Biochemist: The target is an SCP2 sterol-binding domain-containing protein from Bacillales: MSVREEFQNLIEKVKANPEHIDGMECVYQFDVSGEDEGTYVIELSEGNITYNEGEVDNPSCTIQLSSKNLIKLMHGNLNATTAFMMGKLKVKGNLSLAMKLEATLKKYQ

The starting antibody Fv, with each chain numbered sequentially, is: VH: EVQLVESGAEVKKPGSSVKVSCKASGDTSDVYFYSWVRQAPGQGLEWMGGILVFFDTTNYAQKFQGRVTITADESTSTAYMELSSLRSEDTAVYYCARIEFGSSEDFSHPNITEVWGQGTTVTVSS VL: QSALTQPASVSGSLGQSVTISCTGSSSNSIRGKVVSWYQQHPGKAPNLMIYDTNRSSGVSNRFSGSKSGNTASLTISGLQAEDEADYYCSSLRDGLDYVFGGGTKLTVL

A model of the two together, with the target as the first chain:
Amino acid sequence: MSVREEFQNLIEKVKANPEHIDGMECVYQFDVSGEDEGTYVIELSEGNITYNEGEVDNPSCTIQLSSKNLIKLMHGNLNATTAFMMGKLKVKGNLSLAMKLEATLKKYQ
Amino acid sequence: EVQLVESGAEVKKPGSSVKVSCKASGDTSDVYFYSWVRQAPGQGLEWMGGILVFFDTTNYAQKFQGRVTITADESTSTAYMELSSLRSEDTAVYYCARIEFGSSEDFSHPNITEVWGQGTTVTVSS
Amino acid sequence: QSALTQPASVSGSLGQSVTISCTGSSSNSIRGKVVSWYQQHPGKAPNLMIYDTNRSSGVSNRFSGSKSGNTASLTISGLQAEDEADYYCSSLRDGLDYVFGGGTKLTVL
């Protein structure tokens, strides 16, 4: 499944059950390397999820990782803290939000 | 810099419990992990468990599962490790460590800071 | 428990180099895992020297870590008297779960 298809699946899961993003007000930018290389943006606001491609001004955090590791993260199969310590997941900005993302994604599994 | 001070030495009887505290002071990160490690006399380091305070998520080494409880109180910046059903082989120095995670402005290596307490000697004897 | 295998002791002369190995087992592989190295002087708490392959802040560049397959190595060059200590490797497993090696006593001759 492509990176775009993975984000579309996430969007559908969040729209079906926005409970797990209650109170989240943040913008995640993903700089993805490897297959389906590109920049992907998810905004969480007022129980809604918005998806865009391309860079955004002032994201809450920017996460850099390979497409393979992004797919693992979205399926709850990547330990974000371990990946961060190994340098396989790099973060600029709010690290707490990057770590909260893993916990949130696991709730949609 | 973060400093960790552990509670004082304890002498316990077999079958009892011990609760060791670990108080943090100084600058702190939003994302951090407490780890508890013990060392019996003349022996190596043995990981007991830890708590990722941001998520209130605990993990215990299988050897101690069911006997150890690790908690943290953010209001007092204090972590606790309680070990129950003590035996003589639980005689050891008990260390707390605090691992703090930070992000990098340039996506370089992660900023990891690790600080250890001075250790708490627990002696289990009848 | 010794989940990771280290030699019980190593020795080297002042000014020489030594390497301490740390090998995972079938049940405790270190492939793709964070491996750290600690120095412990008698009566003192352990001190983090290397996390993965990176030196901790303030650690001399005489200390270097590497990992290949299921074996990690700590190399200490230009041995000094104060390097005489016990050295432990540790592996961070998924879920922020640690295991330690059995320790290596370094004697400086």
């Amino acid at each position: 499944m492509s990176v775009r298809e993975e984000f579309q699946n996430l969007i559908e899961k969040v729209k079906a059950n926005p409970e797990h993003i209650d109170g989240m007000e943040c913008v995640y930018q993903f700089d993805v390397s490897g297959e389906d290389e590109g920049t992907y943006v998810i905004e969480l606001s007022e129980g809604n999820i918005t998806y865009n491609e391309g860079e955004v001004d002032n994201p809450s955090c920017t996460i850099q990782l390979s497409s393979k590791n992004l797919i693992k993260l979205m399926h709850g199969n990547l330990n974000a803290t371990t990946a961060f310590m190994m340098g396989k997941l790099k973060v600029k900005g709010n690290l707490s939000l990057a770590m909260k993302l893993e916990a949130t994604l696991k709730k949609y599994q | 810099e973060v400093q960790l001070v552990e509670s004082g030495a304890e002498v316990k009887k077999p079958g009892s419990s011990v609760k060791v505290s670990c108080k943090a002071s100084g600058d702190t990160s939003d994302v951090y992990f407490y780890s508890w490690v013990r060392q019996a006399p003349g022996q190596g380091l043995e990981w007991m468990g830890g708590i990722l305070v941001f998520f209130d998520t605990t993990n215990y080494a299988q050897k101690f599962q069911g006997r150890v409880t690790i908690t943290a109180d953010e209001s007092t910046s204090t972590a606790y490790m309680e070990l129950s059903s003590l035996r003589s082989e639980d005689t050891a120095v008990y260390y707390c460590a605090r691992i703090e995670f930070g992000s990098s402005e340039d996506f370089s290596h992660p900023n990891i800071t690790e600080v250890w307490g001075q250790g708490t000697t627990v002696t289990v004897s009848s | 428990q010794s989940a990771l295998t280290q030699p019980a002791s190593v020795s080297g002369s002042l000014g020489q180099s030594v390497t301490i190995s740390c090998t995972g087992s079938s049940s405790n592989s270190i492939r793709g895992k964070v491996v750290s190295w600690y120095q412990q002087h008698p009566g003192k708490a352990p001190n983090l020297m290397i996390y993965d392959t990176n030196r901790s802040s303030g650690v001399s560049n005489r200390f270097s870590g590497s990992k290949s397959g299921n074996t990690a190595s700590l190399t200490i060059s230009g041995l000094q008297a104060e390097d005489e200590a016990d050295y432990y490797c540790s592996s961070l497993r998924d879920g922020l779960d640690y295991v330690f090696g059995g320790g290596t006593k370094l004697t400086v001759l």

Structural biologist: All structures and binding effects here are computed rather than measured, so they may be mistaken.

Biochemist: The first step is heavy D30→R + heavy F101→Y + light L92→I. What happens?

Structural biologist: Computed binding goes down. Beforehand, heavy F101 in CDR-H3 rests against target T81, F84 and M85, light L92 meets target M85, and heavy D30 grazes target S96. The variant cannot be placed reliably on the target, so there are no new contacts to explain the loss. The starting design remains the template, the best so far on which each step builds.

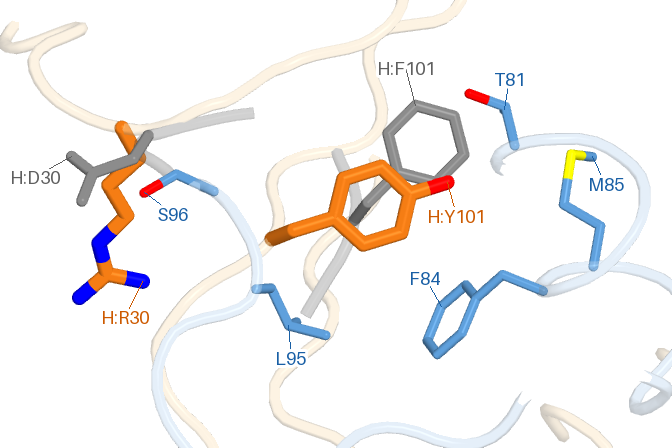
Heavy F101→Y + heavy D30→R near target T81, F84, M85, L95 and S96, with old side chains gray, new ones orange and target residues blue. Dashes in these pictures mark polar contacts in a single prediction; the text goes by what most predictions agree on, which may be fewer bonds.

Biochemist: What about heavy L52→H + heavy G102→H + light G95→A?

Structural biologist: That is predicted to strengthen binding greatly, and all three changes enter the template. In CDR-H2, heavy L52 has no lasting contact, whereas histidine's polar ring hydrogen-bonds to target T81. Nearby, heavy F54 gains contact with target M99. Before and after, heavy 102 only brushes target F84 and L95, and light 95 only brushes target N79. The new hydrogen bond is a plausible cause, though replacing glycines could also steady the loops.

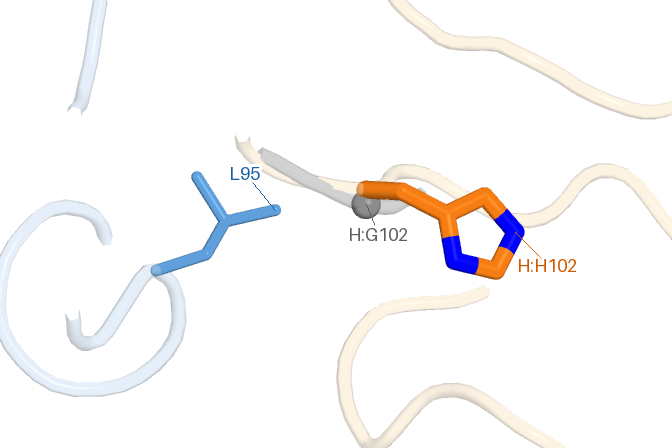
Heavy G102→H beside target L95.

Biochemist: And heavy F101→Y + heavy S104→A, both in CDR-H3?

Structural biologist: Computed binding drops sharply, so the template stays. Tyrosine covers the same target T81, F84 and M85 as phenylalanine, but brings a hydroxyl to a largely nonpolar patch. Heavy S104 has a backbone-to-backbone hydrogen bond with target V91, while alanine merely skims target V91 and K92. Either burying the hydroxyl or losing that bond could be costly.

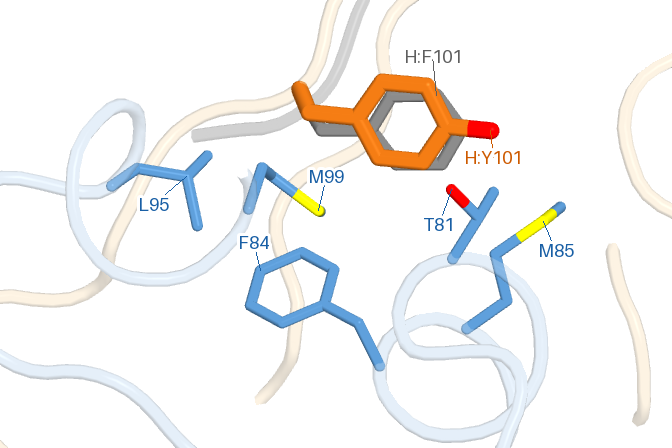
Heavy F101→Y with target T81, F84, M85, L95 and M99.

Biochemist: How does heavy E105→W + heavy P110→W + light A95→H fare?

Structural biologist: It is predicted to destabilize the complex severely, and nothing is kept. Heavy P110 in CDR-H3 fits against target F84, M85 and G87, but tryptophan retains only F84. Heavy 105 loses its faint touch on target K92, and light 95 still just grazes target N79. Although light L96 gains target T81, heavy S103 and S104 both lose their hold on target V91, suggesting that the added bulk disturbs CDR-H3.

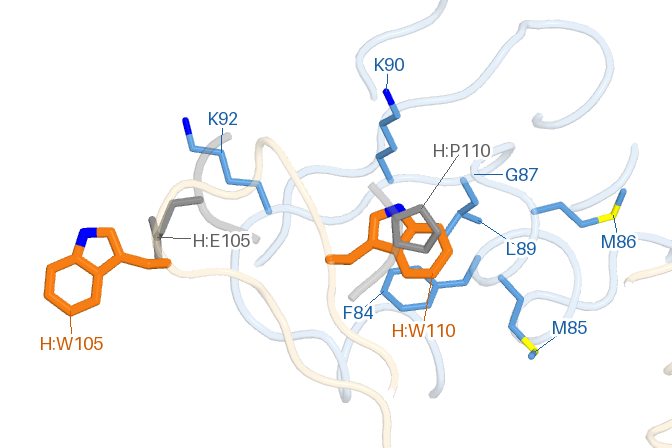
Heavy P110→W + heavy E105→W with target residues including F84, M85, G87 and K92.

Biochemist: What comes of heavy F55→K + heavy H102→L + light A95→V?

Structural biologist: A large fall in computed binding, leaving the template as it is. Heavy 55 in CDR-H2 trades nonpolar contact with target M99 for a salt bridge to target E102. An exposed charge pair may be poor compensation for a ring covering methionine. The other two positions keep their marginal contacts but could still contribute, and heavy S103 loses contact with target V91.

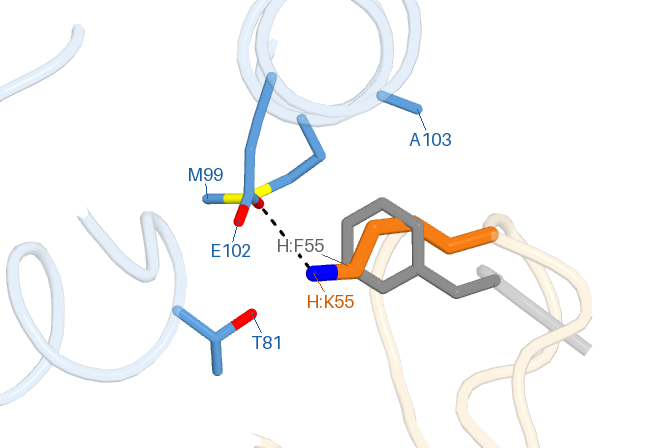
Heavy F55→K with target T81, M99, E102 and A103.

Biochemist: Suppose the step is heavy S103→M + heavy P110→Y + light A95→S.

Structural biologist: It is predicted to weaken binding greatly and is set aside. In the template, heavy S103 touches target V91 and hydrogen-bonds to the backbone of target G93, which methionine's side chain could not do in the same way. Tyrosine is also much larger than the proline lying against target F84, M85 and G87, while light A95 hardly reaches the target. The variant's placement is too uncertain to say which matters.

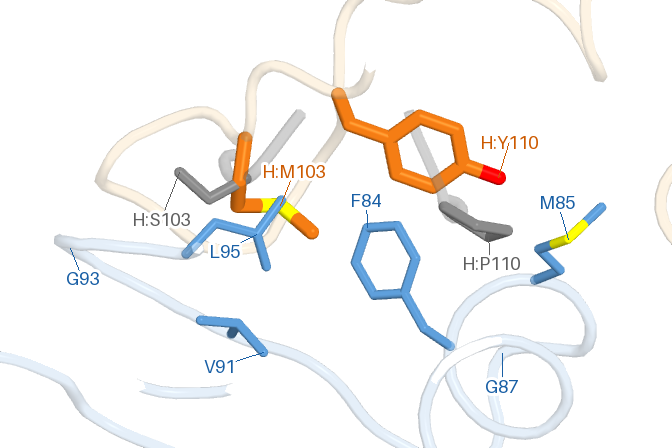
Heavy S103→M + heavy P110→Y with target F84, M85, G87, V91, G93 and L95.

Biochemist: What does heavy F107→W + heavy N111→M do?

Structural biologist: Computed binding is about the same, so the template holds. Heavy F107 in CDR-H3 lies across the target's strands, on T62, Q64, K90, V91 and K92, and tryptophan keeps all but T62. Heavy 111 skims target F84 either way, and heavy P110 loses target M85. The strand surface seems to accept a larger ring with no evident benefit.

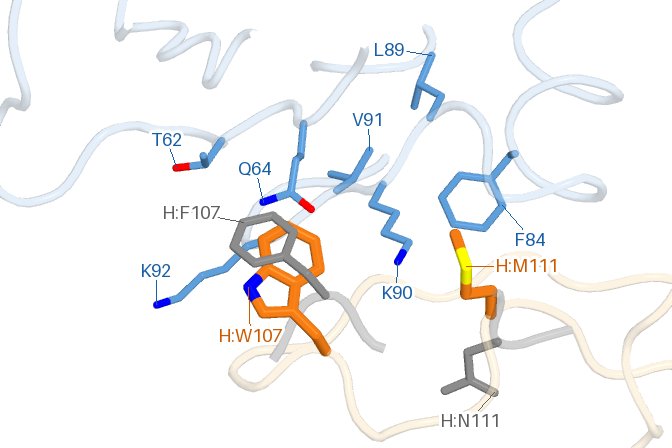
Heavy F107→W + heavy N111→M with target residues including T62, Q64, F84, K90, V91 and K92.

Biochemist: And heavy S103→N + heavy F107→M + heavy N111→P?

Structural biologist: Computed binding goes up, and this becomes the template. Heavy N103 hydrogen-bonds to the backbone of target L95, replacing serine's contacts with target V91 and G93. The backbone bond of heavy S104 moves from target V91 to G93. Methionine covers the same strand residues as phenylalanine, and heavy P111 makes no persistent contact. Heavy V31 loses target L95 and heavy P110 loses target M85, so the rearranged hydrogen bonds, or a loop stiffened by proline, may outweigh some lost packing.

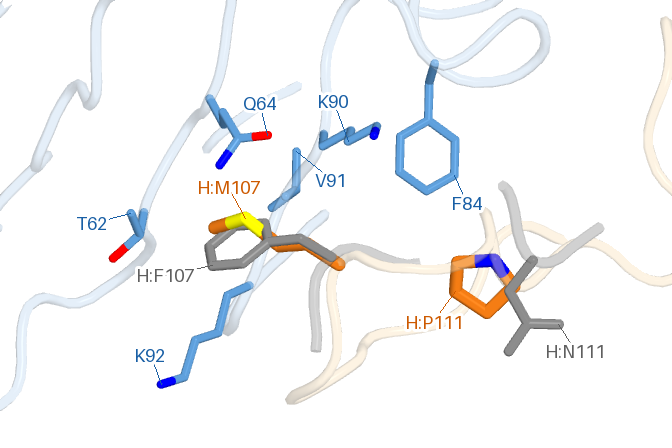
Heavy F107→M + heavy N111→P with target T62, Q64, F84, K90, V91 and K92.

Biochemist: How about heavy S104→N + heavy M107→F + heavy P111→N?

Structural biologist: Predicted binding hardly moves, and the changes are not adopted. Heavy N104 keeps the backbone bond to target G93, heavy F107 covers the same strands, and heavy N111 brushes target F84. Heavy H52 adds packing against target T81, as do heavy P110 and light L92 against target M85. Undoing two of the previous changes at no net cost points toward heavy N103 as the useful one, although heavy S104→N clouds the comparison.

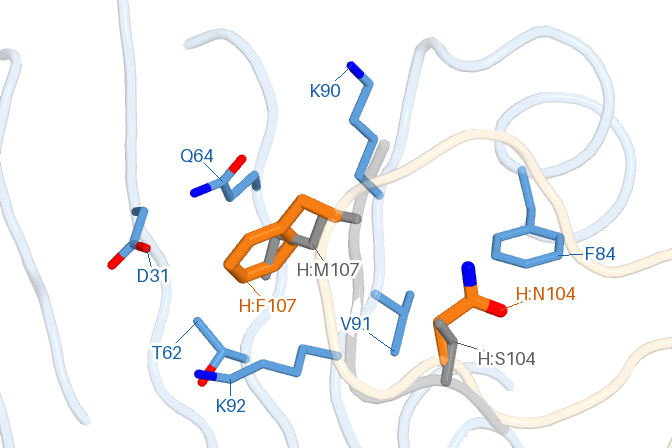
Heavy M107→F + heavy S104→N with target D31, T62, Q64, F84, K90, V91 and K92.

Biochemist: What follows from heavy D30→P + heavy F101→W?

Structural biologist: The pair is predicted to destabilize the complex, so neither is kept. Heavy 30 in CDR-H1 still only grazes target S96. Tryptophan retains target T81, F84 and M85 and reaches L95 too. Heavy S108 and H109 gain hydrogen bonds to the target backbone at V91 and L89, respectively, and heavy H109 meets target K90. These added contacts do not explain the decline; strain from the large ring or the proline is one possibility.

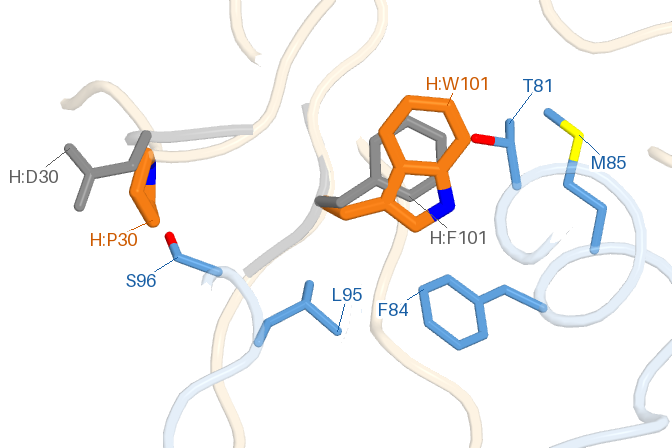
Heavy F101→W + heavy D30→P with target T81, F84, M85, L95 and S96.

Biochemist: And from heavy F33→Y + heavy F101→A?

Structural biologist: Computed binding goes down steeply, and the template stands. Alanine keeps target F84 but loses T81 and M85, probably leaving the patch underfilled. Heavy 33 in CDR-H1 loses its slight touch on target T81, and light V34 comes off target T82 and M85. Gains elsewhere, including a hydrogen bond from light Y51 to the backbone of target M85, apparently fail to compensate.

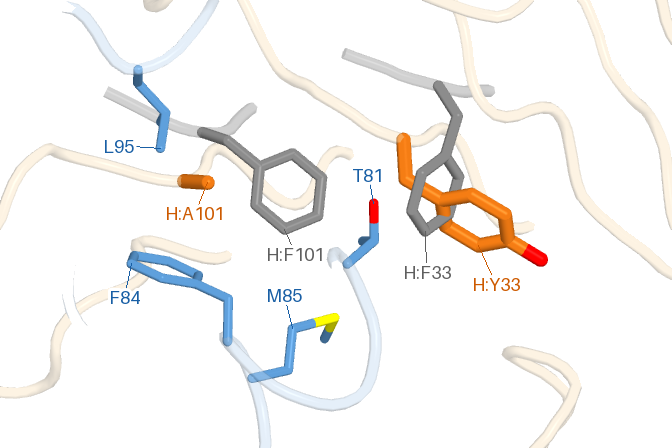
Heavy F101→A + heavy F33→Y with target T81, F84, M85 and L95.

Biochemist: What is the effect of heavy P110→L + light V34→Q?

Structural biologist: This step is predicted to weaken binding by a wide margin and is dropped. Light V34 in CDR-L1 sits against T82, M85 and M86 on a target helix. Glutamine loses T82 and puts a polar amide beside those methionines, which may be unfavorable. Leucine at heavy 110 keeps target F84 and, like light L92, gains target M85, but removing proline may cost the loop its shape.

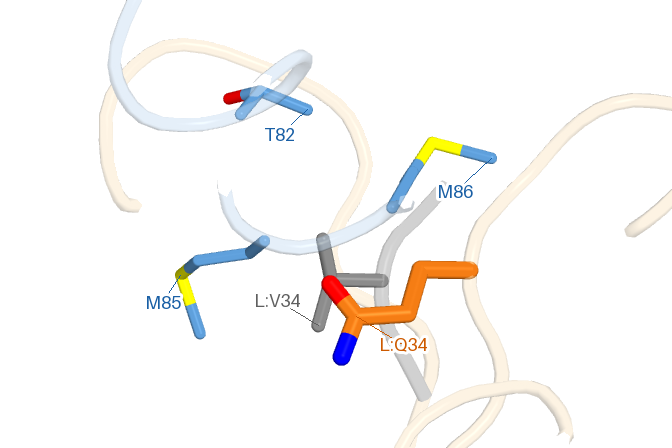
Light V34→Q with target T82, M85 and M86.

Biochemist: Where does heavy F33→Y + heavy S104→I lead?

Structural biologist: To much lower computed binding, so the template is unchanged. Neither new residue holds a steady contact: heavy 33 no longer grazes target T81, and the backbone bond from heavy 104 to target G93 disappears. The antibody shifts on the target, with heavy N103 switching its bond from target L95 to G93 and heavy M107 leaving target T62 and Q64. Branched isoleucine may disfavor the backbone shape needed here, though the tyrosine could share the blame.

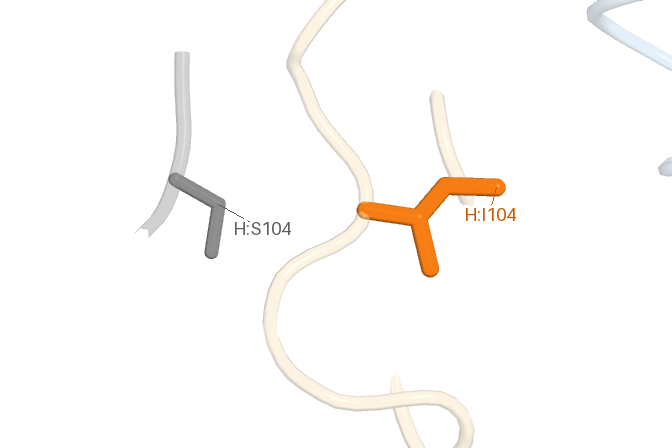
Heavy S104→I, with the old binder laid onto the new pose and no target residue close enough to draw.

Biochemist: What about heavy F101→L + heavy M107→F?

Structural biologist: Together they are predicted to stabilize the complex, and both join the template. Leucine keeps target F84 and M85 and exchanges T81 for L95, giving it wholly nonpolar partners. Phenylalanine covers the same strand residues as methionine. Heavy V31, F33 and H52 gain packing against target L95, M85 and T81, respectively, while light V34 loses target T82 and M85 and light D52 loses target M86. Leucine may let the heavy chain settle closer, but its effect is not isolated.

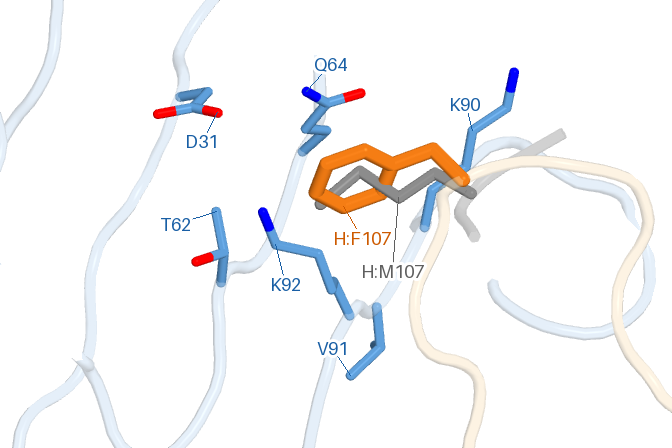
Heavy M107→F with target D31, T62, Q64, K90, V91 and K92.

Biochemist: Which design ranks highest overall?

Structural biologist: This last template, with computed binding far above the start. It carries heavy L52→H + heavy F101→L + heavy G102→H + heavy S103→N + heavy N111→P + light G95→A, with heavy 107 back at phenylalanine. Its interface is confidently predicted, and its sequence is: VH: EVQLVESGAEVKKPGSSVKVSCKASGDTSDVYFYSWVRQAPGQGLEWMGGIHVFFDTTNYAQKFQGRVTITADESTSTAYMELSSLRSEDTAVYYCARIELHNSEDFSHPPITEVWGQGTTVTVSS VL: QSALTQPASVSGSLGQSVTISCTGSSSNSIRGKVVSWYQQHPGKAPNLMIYDTNRSSGVSNRFSGSKSGNTASLTISGLQAEDEADYYCSSLRDALDYVFGGGTKLTVL

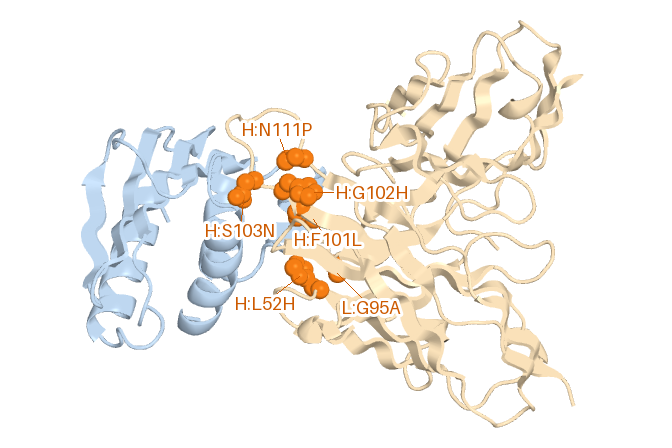
The whole final complex, with the target pale blue, the binder pale orange and side chains that differ from the start as orange spheres.

Biochemist: So what does this target want from a binder?

Structural biologist: The predictions favor nonpolar cover for its helices. Heavy L101 and P110 gather around target F84 and M85, light V34 meets target M86, and heavy V31, F54 and F55 surround target M99. On the strands, they favor a broad hydrophobic side chain at heavy 107, where phenylalanine, methionine and tryptophan all appear acceptable. Polar groups suit specific partners: heavy H52 bonds to target T81, heavy N103 to the backbone of target L95, and the backbone of heavy 104, as serine or asparagine, to target G93.

Since changes always come in groups, the warnings are inferences. The predictions disfavor designs with tyrosine, tryptophan or alanine at heavy 101, larger replacements for heavy P110, and alanine or isoleucine at heavy 104. They also lean against adding polarity at heavy F33, heavy F55 or light V34, even when a salt bridge comes with it.